# Mutational analysis of a nanobody against an ABM domain-containing protein

Target, an ABM domain-containing protein from a Marinimicrobia bacterium: MSCIVIADFFVKPGGSEEFMEWANNDIFPGTRDYEGNVSIEAYVNQDDENQITFYEEWESRKHHEVYLEFRGTDGTMDYIEKMSENPPNIRYFDK

Starting nanobody (VHH): QVQLVEYGGGSVQAGGYLRLSCVASGSSISGYVMGWYRQAPGKERELVASIYLSVFTWYADSVKGRFTISRDNAKNTVYLQMNSLKPEDTAVYYCAAQRNQLSPIAYWGQGTQVTVSS

Structure prediction before any mutation:
């Protein structure tokens, strides 16, 4: 049974364009090739340009958790922390 | 049900260090976002650091580069290594567990006092 993942990011003012370009160009190709990823896309909140949401589908929550551990080894989490005003929020849903 | 108990608080001189630990009992904390909060006299409780899984960490700007959060799920324990302490770090430090960063805190520890003298 697949899993929907919603990750909300709270980017520092002025950083959202850079964050979106980084996600789409530098991160998402690797994410889409990772075991268990079905899809990932990023969206800017129309009511707050500093809020960006990744809408993801994975084969399971465990696949996503393993993927996050990998991203902890390659500097991705350090970049997110640098760019963020507040910690990201991650939620898991049944599809 | 989870109970959280903080250890390692105390008094130190500015520039010193402390290591806090938060020992959980009742159930595993492996699925929780674990956080350290602090509350100075007359101020609101604030998030200092959080960790999800073993690698997804976040730090308040005021502590970046000085504090490190970590966890050991086998010991059901979360740590806060506090280096280069400043008088402004004086507060009661609380361990907390929640399902995600925007969920209400599910469990709080009772707190441990950290006092940093100049």
């Amino acid at each position: 049974m697949s899993c929907i993942v919603i990750a909300d990011f709270f980017v520092k003012p002025g950083g959202s364009e850079e964050f979106m370009e980084w996600a789409n160009n530098d991160i998402f190709p690797g994410t889409r090739d990772y075991e268990g990823n079905v899809s990932i896309e990023a969206y800017v909140n129309q009511d707050d340009e500093n809020q960006i949401t990744f809408y993801e589908e994975w084969e399971s929550r465990k696949h996503h958790e393993v993927y996050l551990e990998f991203r902890g080894t390659d500097g991705t989490m350090d970049y997110i922390e640098k760019m963020s005003e507040n910690p990201p929020n991650i939620r898991y849903f049944d599809k | 049900q989870v109970q959280l108990v903080e250890y390692g608080g105390g008094s130190v001189q500015a520039g010193g260090y402390l290591r806090l630990s938060c020992v959980a009992s009742g159930s595993s904390i492996s699925g929780y976002v674990m956080g350290w909060y602090r509350q100075a006299p007359g101020k609101e409780r604030e998030l200092v650091a959080s960790i999800y899984l073993s690698v997804f960490t976040w730090y308040a700007d005021s502590v970046k580069g000085r504090f490190t959060i970590s966890r050991d799920n086998a010991k059901n324990t979360v740590y806060l290594q506090m280096n280069s302490l400043k008088p402004e770090d004086t507060a009661v430090y609380y361990c907390a567990a929640q399902r995600n960063q925007l969920s209400p805190i599910a469990y709080w520890g009772q707190g441990t006092q950290v006092t940093v003298s100049s």

The target site spans a helical, glutamate-rich surface (E65, L68, E69, G72, M77, E81), a loop from S84 to P88, and strand residues F10 and N89 to Y92. The binder's CDR2 lies across the helical surface and loop, while CDR3 meets the target around N89. Numbering is sequential along each chain and follows no antibody scheme.

All structures and outcomes here are model predictions, not experimental findings. Each round mutates the parent sequence, meaning the best design so far, and is compared with it.

Round 1. L53Y/N100V replaces a CDR2 leucine lying against target E65 and L68 and a CDR3 asparagine touching target N89. With both in place, the binder is predicted to underperform the parent sequence, which is retained. No reliable pose emerges, so contacts cannot explain the decline.

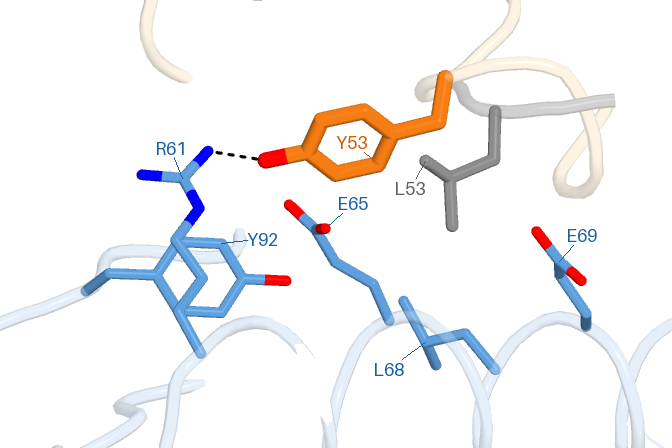
L53Y near target E65, L68 and E69, with the old side chain gray, the new one orange and target residues blue. The close-ups each come from a single predicted structure, whose polar contacts are dashed; some don't hold up in repeat predictions, and the text doesn't count them.

Round 2. L53K/S54E puts charges at the same leucine and at its neighbor, which hydrogen-bonds to target E69. The pair probably leaves the binder holding far less tightly, according to the model, and is discarded. The binding geometry is uncertain, although repulsion between the new glutamate and target E69 is plausible.

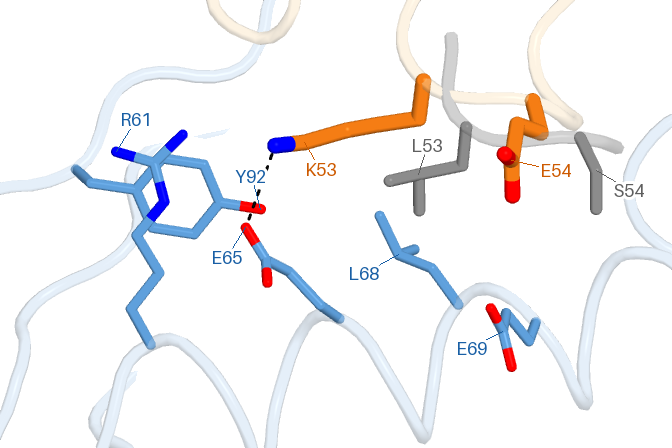
L53K/S54E near target E65, L68 and E69.

Round 3. Y59R/N100T changes a CDR2 tyrosine whose backbone bonds to target E81, along with the asparagine beside target N89. One would expect this variant to bind far more tightly, and it becomes the parent sequence. R59 keeps the backbone bond and adds a salt bridge to E81, while T100 hydrogen-bonds to N89. Elsewhere, binder D61 pairs with target K12, and binder S54 loses its backbone bond to target E69. Better charge matching likely contributes, though neither mutation is tested alone.

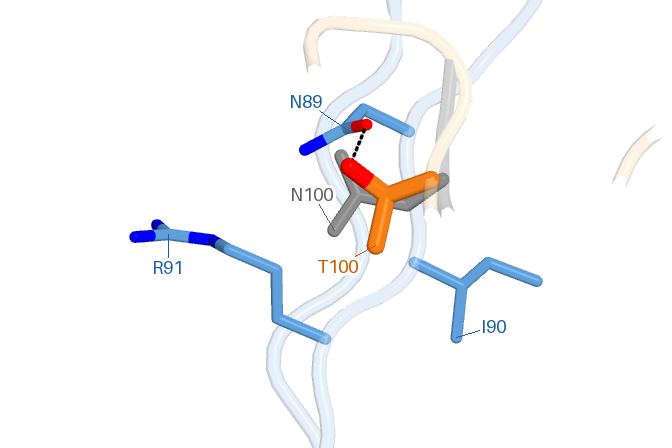
N100T beside target N89, I90 and R91.

Round 4. F56W/W58S alters two CDR2 aromatics: F56 rests on target M77, I80, P88 and I90, and W58 on target N86 and P87. For this pair, the model expects binding to fall sharply, so the parent sequence stands. The variant cannot be placed with confidence. Crowding at position 56 and lost ring packing at 58 are both possible causes.

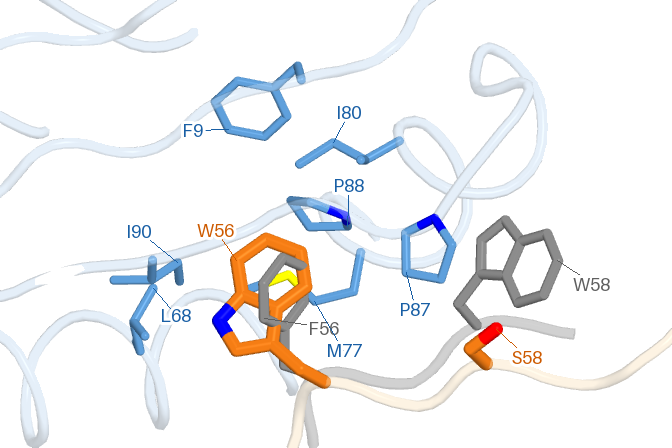
F56W/W58S among target M77, I80, P87, P88 and I90.

Round 5. F56S/Q101Y shrinks that phenylalanine and replaces a CDR3 glutamine running along target P87, P88 and N89. Introduced into this binder, the pair is a predicted improvement and is carried forward. S56 only grazes target M77 and P88, but Y101 keeps the backbone bond to N89, reaches F10 and hydrogen-bonds to N86. Binder W58 also gains a bond to the backbone of target S84. These additions may outweigh the hydrophobic contact given up at position 56.

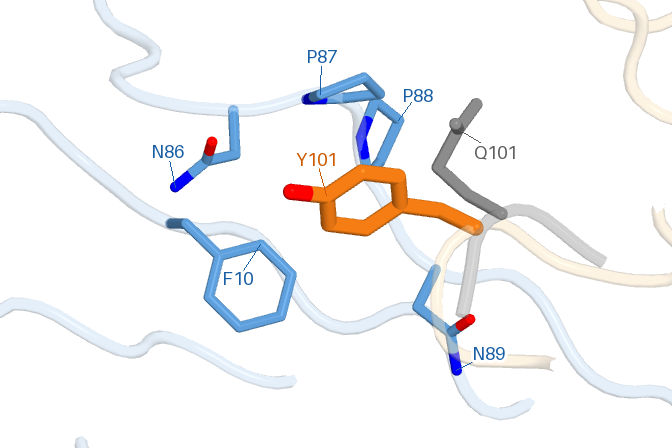
Q101Y beside target F10, N86, P87 and N89.

Round 6. L53V/Y101N shortens the leucine on target E65 and L68 and removes the tyrosine spanning target F10, N86, P87 and N89. If these mutations are made, the binder is predicted to bind far worse, and neither is kept. No dependable pose is available, but asparagine is presumably too small to cover the tyrosine's surface.

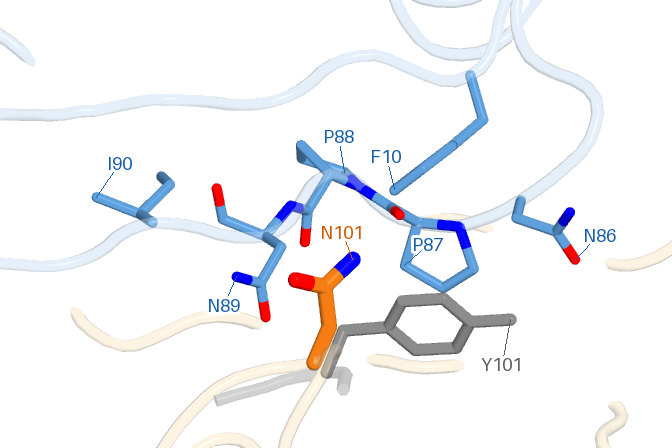
Y101N, laid onto the earlier design's pose, near target F10, N86, P87 and N89.

Round 7. S56M/T57I changes two CDR2 residues with marginal contacts, S56 to target M77 and P88, and T57 to target E81. With both in place, the modelled binder appears to outbind the parent sequence and replaces it. M56 settles against target M77, P88 and I90, and binder V55 also reaches M77, while I57 still only skims E81. Refilling the hydrophobic patch may help, but a contribution from I57 cannot be excluded.

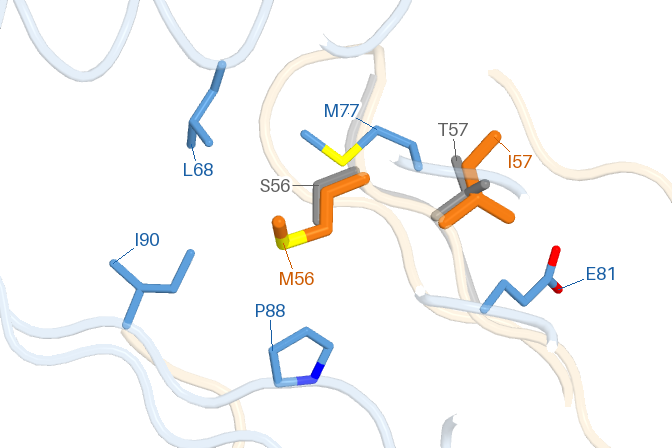
S56M/T57I near target M77, E81, P88 and I90.

Round 8. L53I/M56V places β-branched residues at the leucine on target E65 and L68 and the methionine on target M77, P88 and I90. The pair probably leaves predicted binding about as tight, and the parent sequence stays. I53 keeps the leucine's contacts and adds target E69, whereas V56 scarcely reaches M77. Binder Y52 trades its hydrogen bond to target Y92 for one to E65, and binder S54 bonds to E69. Either gains offset losses, or the methionine's packing matters little.

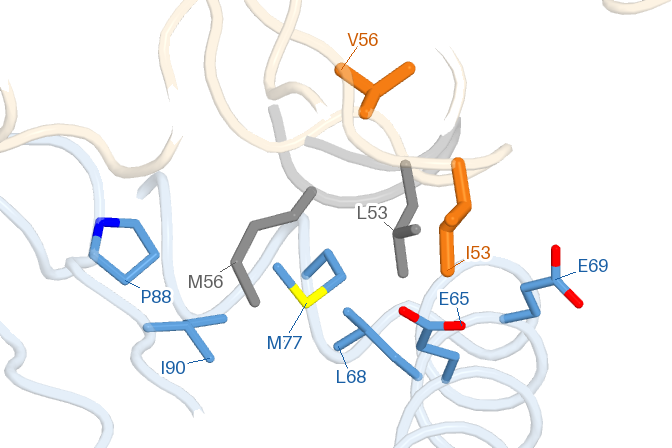
L53I/M56V near target E65, L68, E69, M77 and I90.

Round 9. V55T/R59N replaces a CDR2 valine touching target E69, G72 and M77 and the arginine paired with target E81. One would expect this variant to bind far more weakly than the parent sequence, and it is dropped. T55 retains only G72, and N59 hydrogen-bonds to E81 without a salt bridge. Lost charge pairing and reduced nonpolar contact could both contribute.

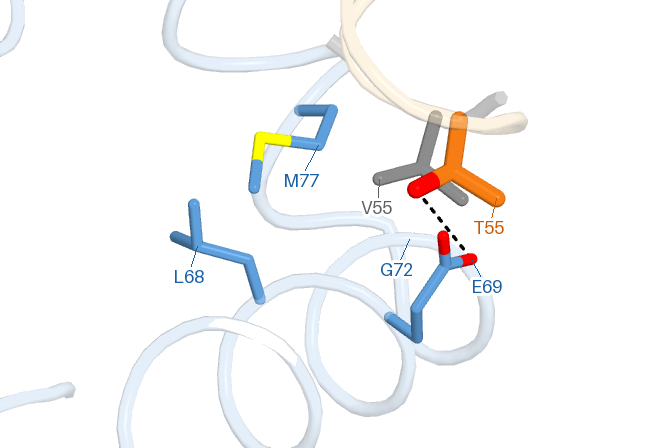
V55T beside target L68, E69, G72 and M77.

Round 10. R59F/L102D changes the same arginine and a CDR3 leucine that lies on target F10 and N89, its backbone bonded to the latter. The model expects binding to fall steeply, and the pair is not adopted. F59 keeps only the backbone bond to target E81, and D102 adds a hydrogen bond to N89 but leaves F10. Binder K64 now forms a salt bridge with E81, which apparently cannot make up for these losses.

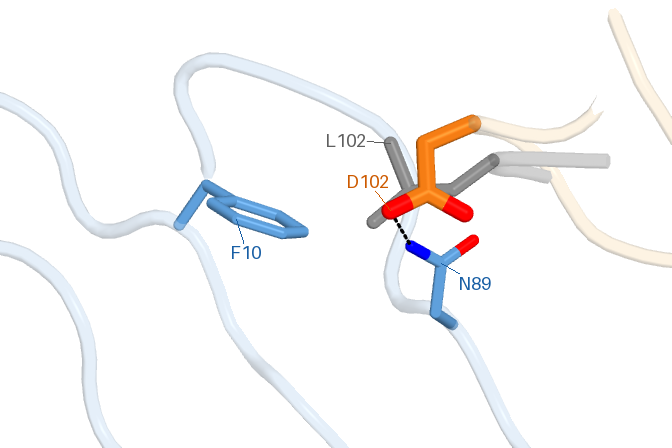
L102D beside target F10 and N89.

Round 11. I57V/Y101F trims the isoleucine at the edge of target E81 and removes the hydroxyl from the tyrosine bonded to target N86. Introduced together, they are a predicted setback and are set aside. V57 remains peripheral, while F101 stays on target N86 and P87 but loses the N86 hydrogen bond and its packing against F10 and N89. This suggests that the hydroxyl helps seat the ring, although its effect is not isolated.

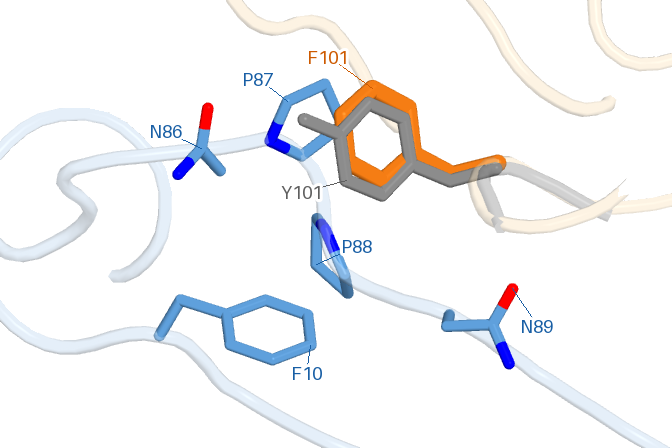
Y101F near target F10, N86, P87 and N89.

Round 12. R59A/L102Q again replaces the arginine on target E81 and the leucine on target F10 and N89. If both are made, computed binding is far worse, so the parent sequence is unchanged. A59 offers E81 only its backbone, and Q102 hydrogen-bonds to N89 without touching F10. As in round 10, an extra polar bond seems a poor exchange for a salt bridge and hydrophobic packing.

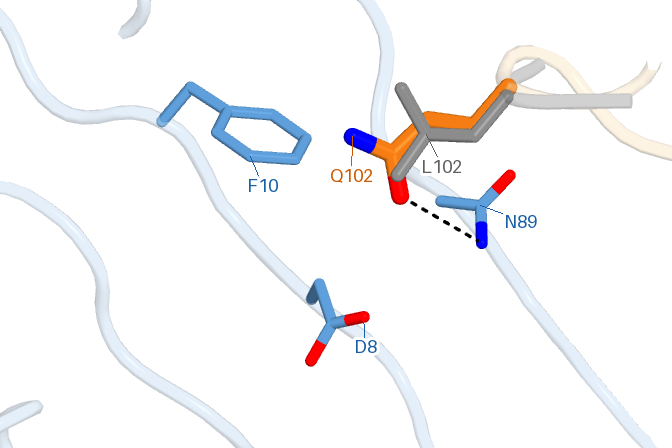
L102Q near target D8, F10 and N89.

Round 13. W58V/T100Q replaces the tryptophan covering target S84 to P87 and the threonine bonded to target N89. With these in place, the binder is predicted to underperform the parent sequence by a wide margin and is discarded. V58 reaches only P87, Q100 touches target R91 instead of bonding to N89, and binder Y101 loses target F10. Reduced coverage of the loop is a likely part of the cost.

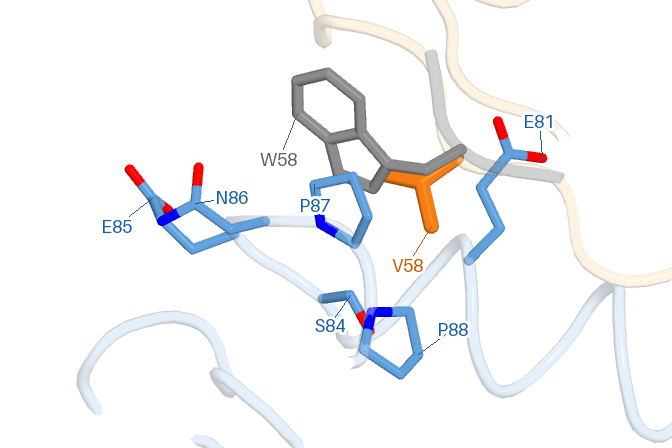
W58V beside target S84, E85, N86 and P87.

Round 14. L53F/V55N enlarges the leucine on target E65 and L68 and puts a polar residue in place of the valine on target E69, G72 and M77. The pair probably loosens binding, by the model's estimate, and is not retained. F53 contacts only L68, and N55 merely brushes the helical surface. The aliphatic originals seem to fit it more closely.

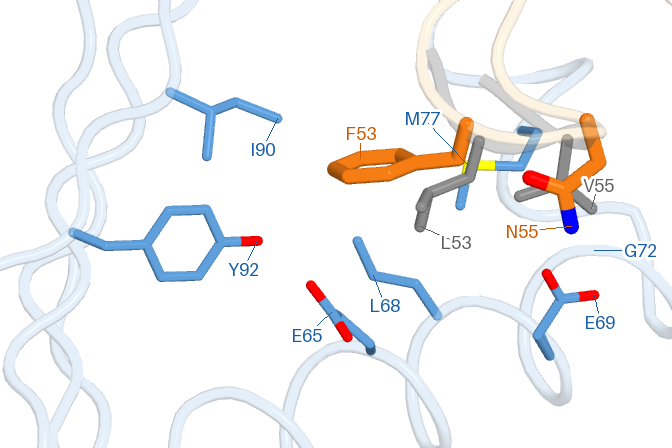
L53F/V55N near target E65, L68, E69, G72 and M77.

Round 15. W58Q/L102F changes the tryptophan on the target's S84 to P87 stretch and the leucine on target F10 and N89. One would expect the variant to bind much more weakly, and the parent sequence is kept. Its pose is too uncertain to interpret, though the result agrees with the earlier pairs that remove W58.

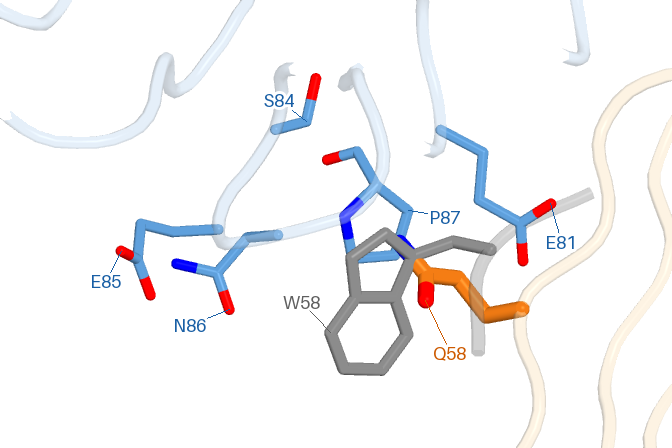
W58Q near target E81, S84, E85, N86 and P87.

Round 16. Y101F/L102I makes conservative changes to two CDR3 residues that both touch target F10 and form backbone bonds to target N89. For this pair, the model expects a large fall in binding, and it is dropped. F101 retains only P87, I102 only rests against N89, and both backbone bonds disappear. The decline exceeds that of round 11, which shares Y101F, so branching at position 102 may disturb the backbone pairing.

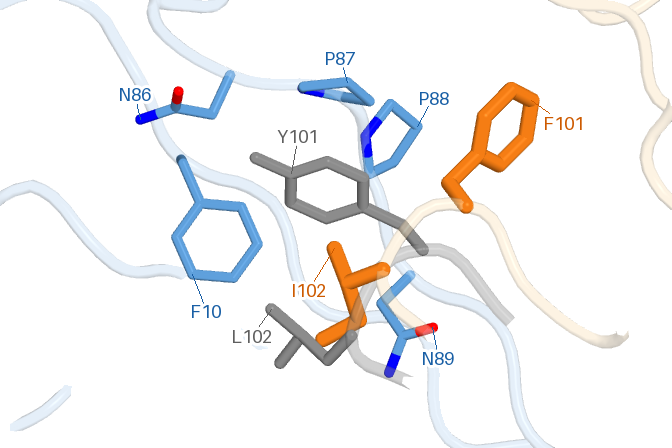
Y101F/L102I beside target F10, N86, P87 and N89.

Round 17. S50P/L53D replaces a CDR2 serine touching target P87 and the leucine on target E65 and L68. If these are made, the binder is expected to bind worse, and the parent sequence stands. P50 still meets P87, but D53 makes no lasting contact. An aspartate is plausibly unwelcome beside target E65 and E69.

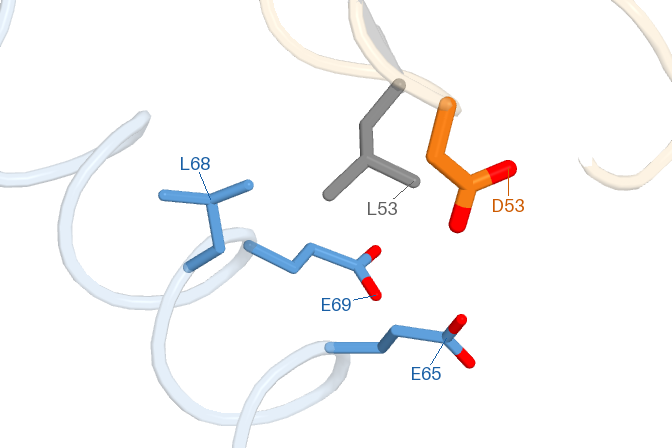
L53D near target E65, L68 and E69.

The best design is the one from round 7. It carries F56M/T57I/Y59R/N100T/Q101Y relative to the start, has a confidently modelled interface, and is predicted to bind far better than the starting nanobody.

Final sequence: QVQLVEYGGGSVQAGGYLRLSCVASGSSISGYVMGWYRQAPGKERELVASIYLSVMIWRADSVKGRFTISRDNAKNTVYLQMNSLKPEDTAVYYCAAQRTYLSPIAYWGQGTQVTVSS

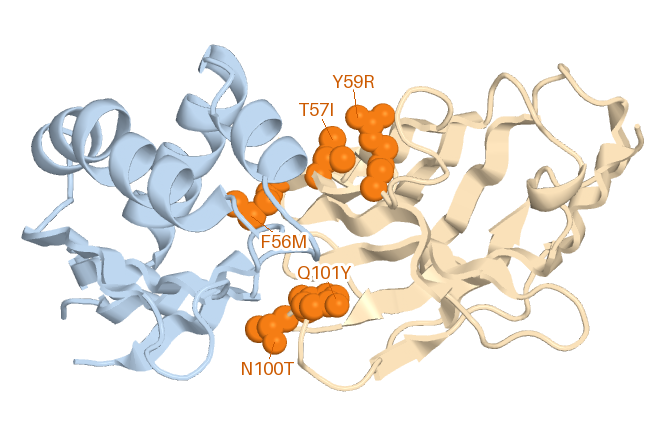
The final complex, with the target pale blue, the binder pale orange and side chains that differ from the start as orange spheres.

Because every mutation is tested in a pair, preferences at single positions remain inferences. The predictions favor an interface carried by binder positions 58, 59, 101 and 102. Tryptophan at 58 covers the target's S84 to P87 stretch, and arginine at 59 pairs with target E81. Tyrosine at 101 bonds to target N86, and both it and leucine at 102 touch F10 while holding N89 through the backbone. Threonine at 100 adds another bond to N89.

Along the helical surface, the predictions favor aliphatic side chains: leucine or isoleucine at binder position 53, and valine at 55. Position 56 is more tolerant, with methionine covering target M77, P88 and I90 in the best design. The predictions disfavor variants that put charged or aromatic residues at 53, make 55 polar, shrink W58, neutralize R59, remove the hydroxyl or ring of Y101, or replace L102.